User: The target is the Mlr3937 protein from Phyllobacteriaceae.

Target sequence: MSILDDSRWSGLKGGYKVVYDPRPALQTLTVHYTSKSAWDELWNELHHQGDVGDASYAAVVELVRISKDHAPAYWGAYGLAATIEEARQLDDRNPPVPDWIEPHYRAAWRTLLHLALRDLATKIDDETANCALAVVALRRGSLSLARMAMCAEDERAEMLRSYFGT

Starting binder: MEELEREYLRLSSDYRILKFFYNHHKDDPDHDDDDGPFSARRYFEMKERVEYLKDKIEEKRRQ

This is the structural model for those sequences.
Amino acid sequence: MSILDDSRWSGLKGGYKVVYDPRPALQTLTVHYTSKSAWDELWNELHHQGDVGDASYAAVVELVRISKDHAPAYWGAYGLAATIEEARQLDDRNPPVPDWIEPHYRAAWRTLLHLALRDLATKIDDETANCALAVVALRRGSLSLARMAMCAEDERAEMLRSYFGT
Amino acid sequence: MEELEREYLRLSSDYRILKFFYNHHKDDPDHDDDDGPFSARRYFEMKERVEYLKDKIEEKRRQ
């Protein structure tokens, strides 16, 4: 079930369009889910200015698998997965999900939806809720709703004020 | 105008991420990482650049 054993990981590219192997950072999260250095590395390497790569997609599969063991999942897991999927949909410069990753990526997104709905039904902080809502919005096919969900509350209030004149 | 709007969208992607890190950690004095990729300094630098681009786009739309 896991793609971790596939040798093709070593050639995958991240958000900077150079080879990046996320497996060492992902292994750190398996042992220490709240590792700041591992999360910072993954966020920095897997997305850059709307660019993602095959390493980004493969990492989402593993981030979801790791996050299944945590309630709630870390806001960064929802946020990073949503950011990667948003980039994949928004910018045609980004590659399609490779065939050997694609069924796992699709299954991971199904699982991620279940985790998001689980966590949204509980008392969670705003960052976790906003990122989980973005996951739900992307599964519903609404990129605009996902982007709105990941705005801060004051930004959403300003947009409403601007639109309604209040 | 197209190039300006495209740059704004690209930088806005990174800005949103930096803002999430900033908001999540701003009240944690032990989490101050001034030189990291997701530091408060990085957030305010990106904020200034994104606001500049937004203002330039608005100016051009009025012309």

Reply: All structures and effects on binding here are computed, not measured, and reflect how a structure prediction model judges the interface.

User: What does R16Y do in the binder's first helix?

Reply: R16Y is computed to be unfavorable. R16 forms a salt bridge with target E86, despite lying near the like charge of target R147. The mutant has no reliable predicted pose, so a poor fit of the bulky ring is only a possible cause.

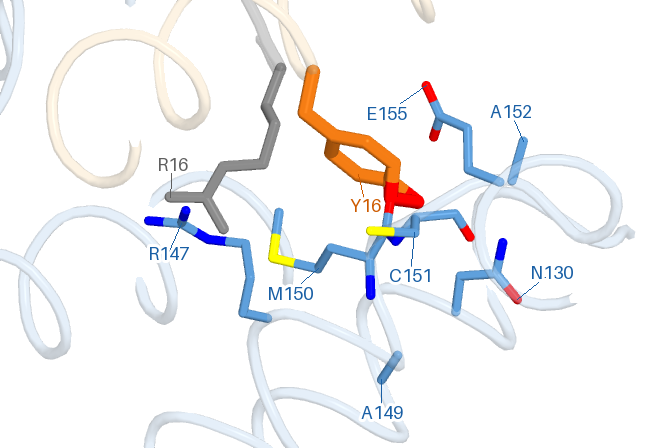
R16Y is shown near target R147 and M150, with the old side chain gray, the new one orange and target residues blue. These views use one predicted model apiece and draw its polar contacts as dashes; a bond that most other predictions lack is treated as absent in the text.

User: What about D14T, in the same helix?

Reply: The calculation disfavors it. D14 rests against target Q49 and hydrogen-bonds to its backbone. Branched, neutral threonine may be unable to make that bond, though the mutant's placement is too uncertain to tell.

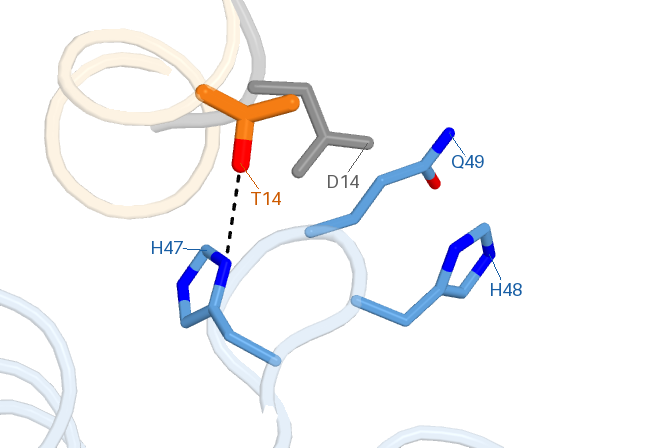
D14T is shown with target H47, H48 and Q49.

User: And K19R?

Reply: K19R is favored by the calculation and joins the parent sequence. Both residues form a salt bridge from the first helix to target E155, but arginine also lies against target A152. Its longer, broader side chain plausibly adds packing while preserving the charge pair. Binder R16 also no longer sits close to target R147.

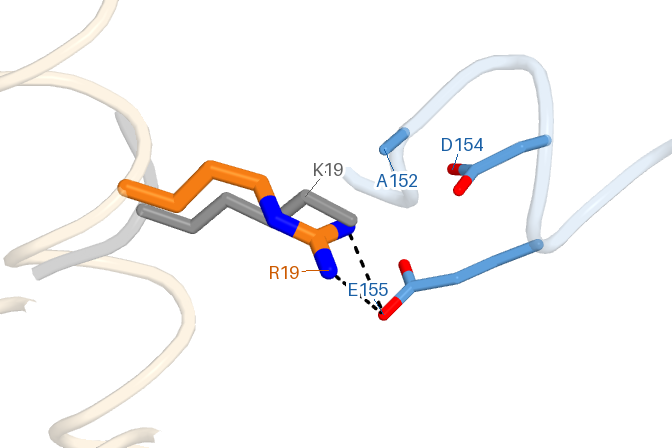
K19R is shown with target A152, D154 and E155.

User: How does F21W fare on that parent?

Reply: It is computed to be about neutral, so F21 stays. From the first helix, phenylalanine touches target W43 and W75. Tryptophan keeps W75 but exchanges W43 for target K36, apparently an even trade.

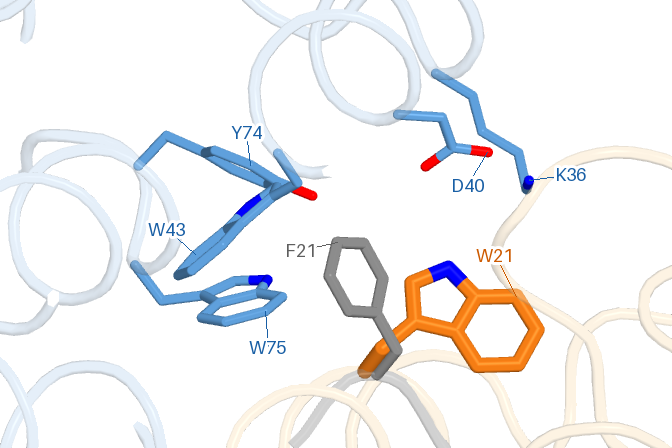
F21W is shown with target K36, W43 and W75.

User: What happens with P37N, in the binder's loop?

Reply: The calculation finds little difference, and P37 is kept. Proline sits against target N44. Asparagine retains that contact and adds packing and hydrogen bonds with target D40. The cost of taking these polar groups out of water may offset the new bonds.

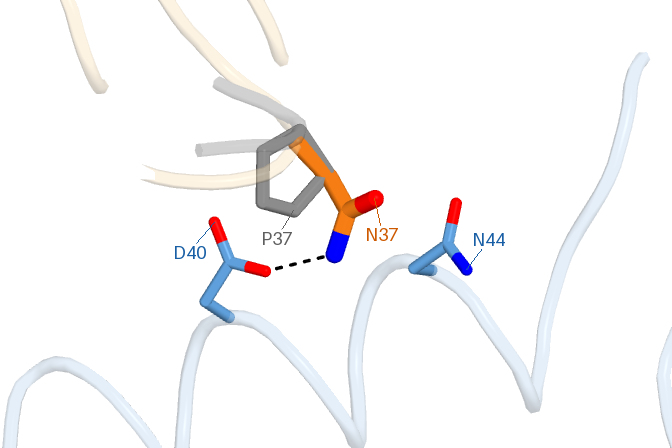
P37N is shown with target D40 and N44.

User: And H25Y, in the first helix?

Reply: H25Y leaves predicted binding about the same and is not carried forward. Histidine only grazes target Y74, while tyrosine leans on target K36. That added contact seems to count for little.

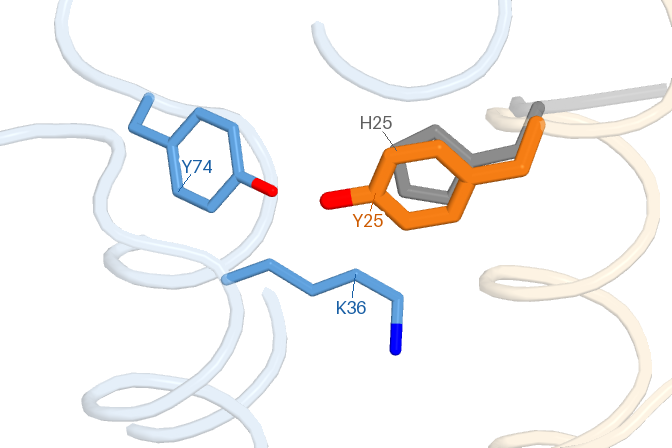
H25Y is shown with target K36 and Y74.

User: What does R19D do?

Reply: This mutant is computed to be unfavorable. It loses arginine's salt bridge to target E155 and its contact with target A152, and puts a negative charge near target D154. The binder shifts, and its F20 parts from target W75. Repulsion from the acidic patch is a likely contributor.

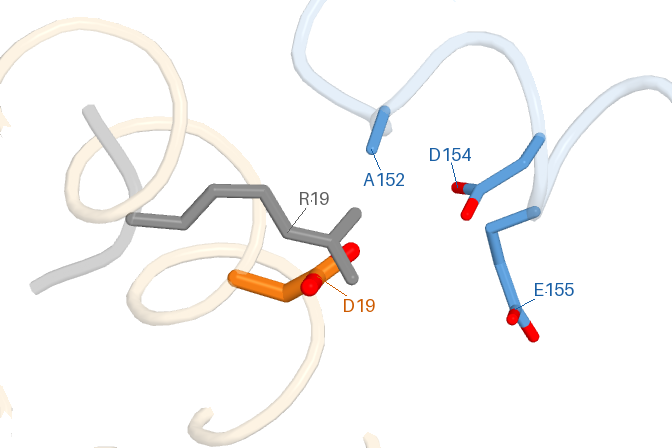
R19D is shown with target A152, D154 and E155.

User: How about P37R?

Reply: The calculation disfavors P37R. Arginine touches target N44 as proline does, and some contacts appear elsewhere, so the contacts do not explain the result.

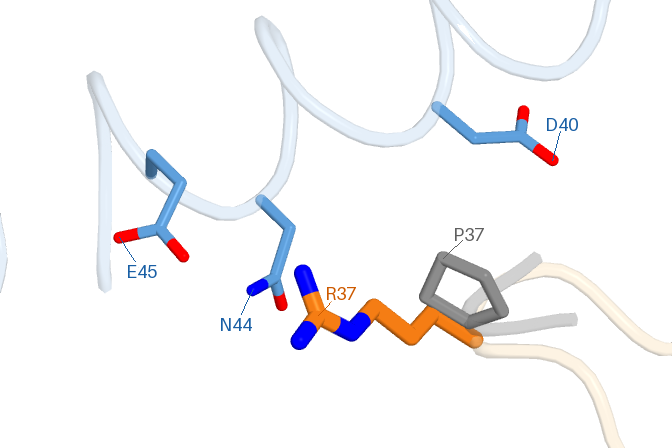
P37R is shown with target D40, N44 and E45.

User: And R19Q?

Reply: It is computed to be unfavorable. Glutamine only brushes target A152 and E155, both of which arginine engages. Being shorter and neutral, it probably lacks the reach and charge that suit this patch.

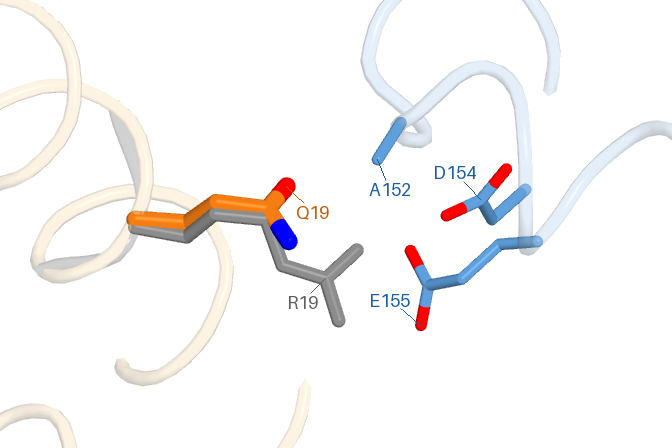
R19Q is shown with target A152, D154 and E155.

User: What about R10W, earlier in the first helix?

Reply: R10W is disfavored by the calculation. R10 lies against target Q49, near the like charge of target R93. Tryptophan spreads over target Q49, G50, A87, L90 and D91, while binder R16 ends up close to target R147 again. That repulsion may matter, but it is unclear why the wider contact fails to help.

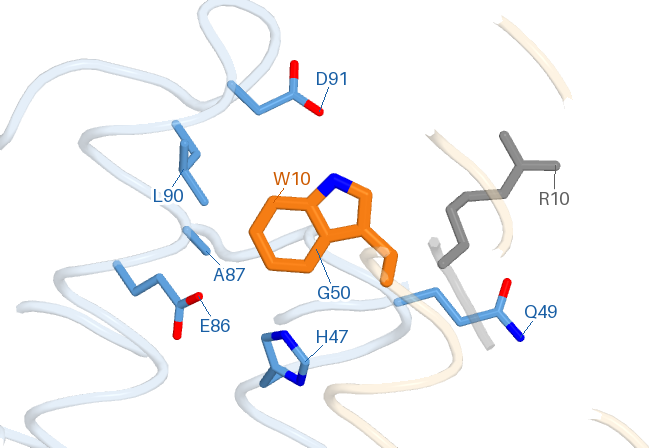
R10W is shown with target Q49, G50, A87, L90 and D91.

User: How does R16I compare with the parent sequence?

Reply: It is computed to be roughly equivalent, and R16 stays. Isoleucine gives up the salt bridge to target E86, keeps the contact with target M150 and adds one with target R147. Binder R10 also pairs with target D91, so gains may balance the loss.

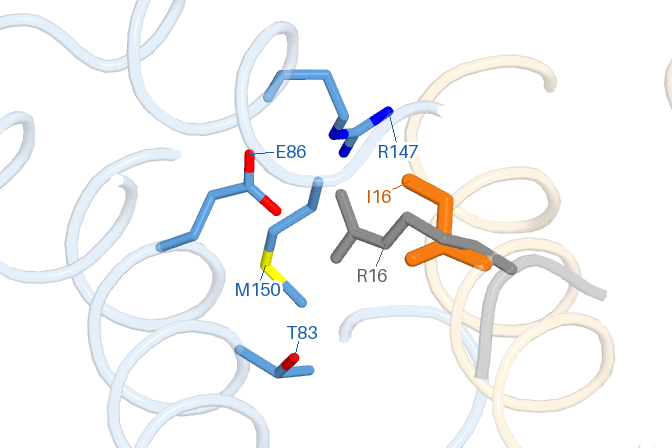
R16I is shown with target E86, R147 and M150.

User: And R16N?

Reply: The calculation is indifferent to this one too, leaving the parent sequence unchanged. Asparagine still touches target M150 without bridging to target E86, and binder L9 picks up target R147. The bridge appears dispensable, which suggests that tyrosine's difficulty here is its size or shape.

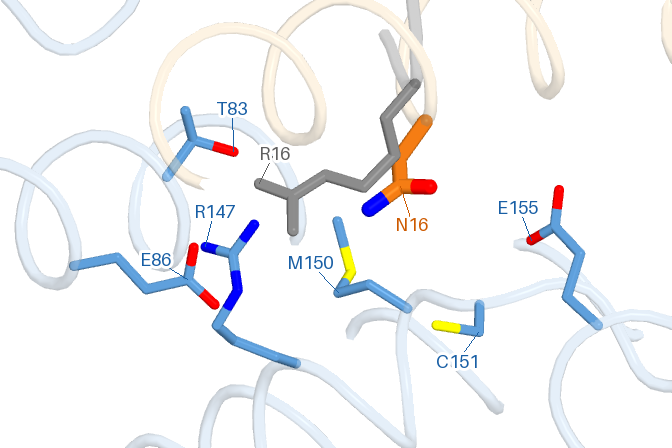
R16N is shown with target E86, R147 and M150.

User: What does F20P do?

Reply: F20P is computed to be strongly unfavorable. F20 nestles among target W75, E127, C131 and M150, whereas the mutant cannot be placed with confidence. Proline removes the ring and lacks the backbone hydrogen a helix needs, so it probably harms both the packing and the first helix.

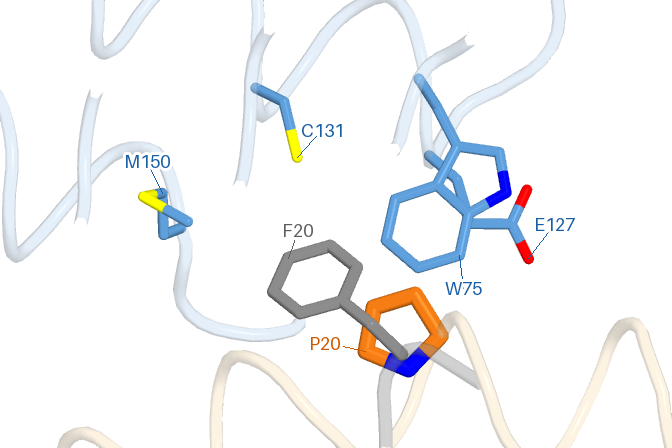
F20P is shown with target W75, E127, C131 and M150.

User: And S13Y, also in the first helix?

Reply: The calculation strongly favors S13Y, and it enters the parent sequence. Serine makes a hydrogen bond to target H47. Tyrosine stretches across target H47, Q49, G50, T83 and E86 and hydrogen-bonds to E86. The ring likely fills space that serine leaves empty, with its hydroxyl anchoring the far end. Nearby, binder D14 switches its hydrogen bond from the backbone of target Q49 to the side chain.

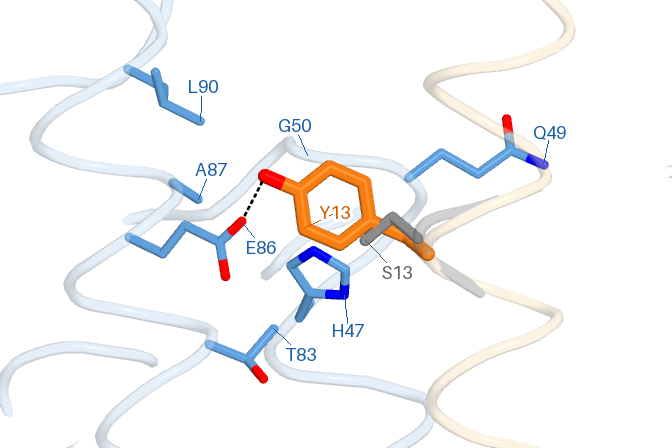
S13Y is shown with target H47, Q49, G50, T83 and E86.

User: How does F20K do on this parent?

Reply: It is computed to be unfavorable. Lysine keeps most of phenylalanine's neighbors, adding a salt bridge to target E127 and a hydrogen bond to the backbone of target M150. However, binder Y13 loses its hold on target T83 and E86. A flexible, charged chain probably suits this largely nonpolar site less well than a ring.

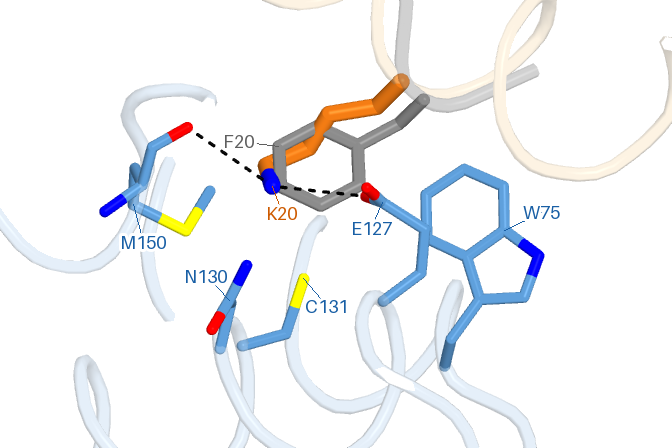
F20K is shown with target W75, E127, C131 and M150.

User: What about R6E?

Reply: Predicted binding is essentially unchanged, and R6 remains. Neither residue makes a lasting contact with the target from this early part of the first helix, which likely explains why reversing the charge matters so little.

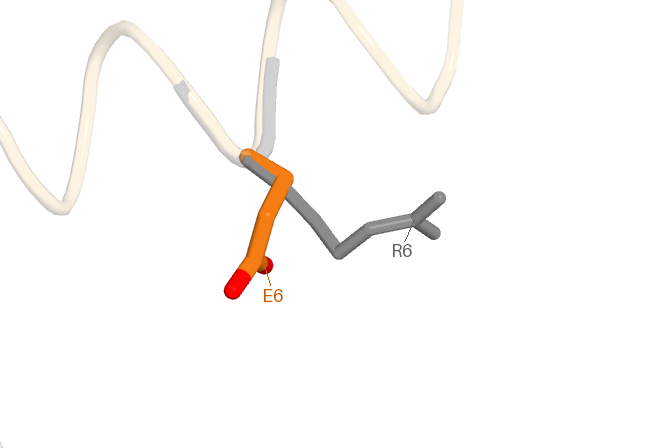
R6E is shown with no target residue near enough to draw.

User: And H31F, in the second helix?

Reply: H31F is favored by the calculation and is kept. Both rings rest on target K36, but phenylalanine may better suit the hydrocarbon stretch of that lysine. Binder H25 also comes to touch K36, binder D34 forms a salt bridge with it, and binder R10 gains a hydrogen bond to the backbone of target Q49. The benefit may therefore be partly indirect.

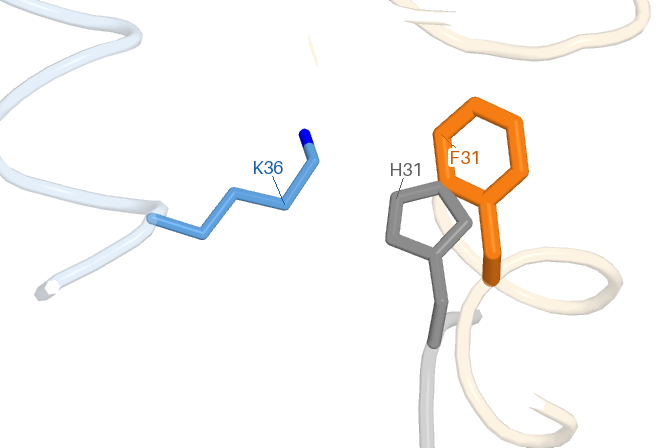
H31F is shown with target K36.

User: Which design comes out best overall?

Reply: The one carrying S13Y, K19R and H31F. The calculation strongly favors it over the start, and its interface is predicted with confidence.

Final binder: MEELEREYLRLSYDYRILRFFYNHHKDDPDFDDDDGPFSARRYFEMKERVEYLKDKIEEKRRQ

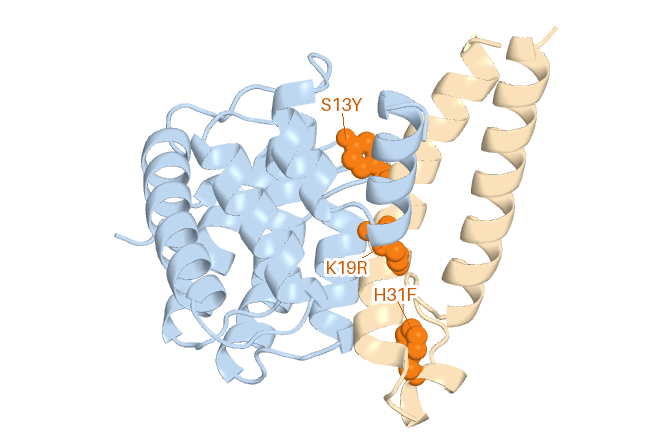
The whole final complex is shown with the target pale blue, the binder pale orange and the side chains from S13Y, K19R and H31F as orange spheres.

User: What does this target want from a binder?

Reply: The predictions favor an interface carried mainly by the binder's first helix. They prefer tyrosine at 13, spanning target H47 to E86, and arginine at 19, beside target A152 and E155. At 20 they favor phenylalanine, set among target W75, C131 and M150, and at 14 an aspartate bonded to target Q49.

Binder I17, F21, H24 and F38 cover target W43 and W75 between them, although of these only position 21 is varied, and it accepts tryptophan. In the second helix, phenylalanine at 31 is favored against target K36. Binder position 16 tolerates isoleucine or asparagine, and R6E, H25Y and P37N make little computed difference.

The predictions argue against proline or lysine at binder position 20, aspartate or glutamine at 19, threonine at 14, tyrosine at 16, tryptophan at 10 and arginine at 37. Extra contacts alone do not ensure better predicted binding, and the largest gain comes where a small side chain gives way to a ring that both packs and hydrogen-bonds.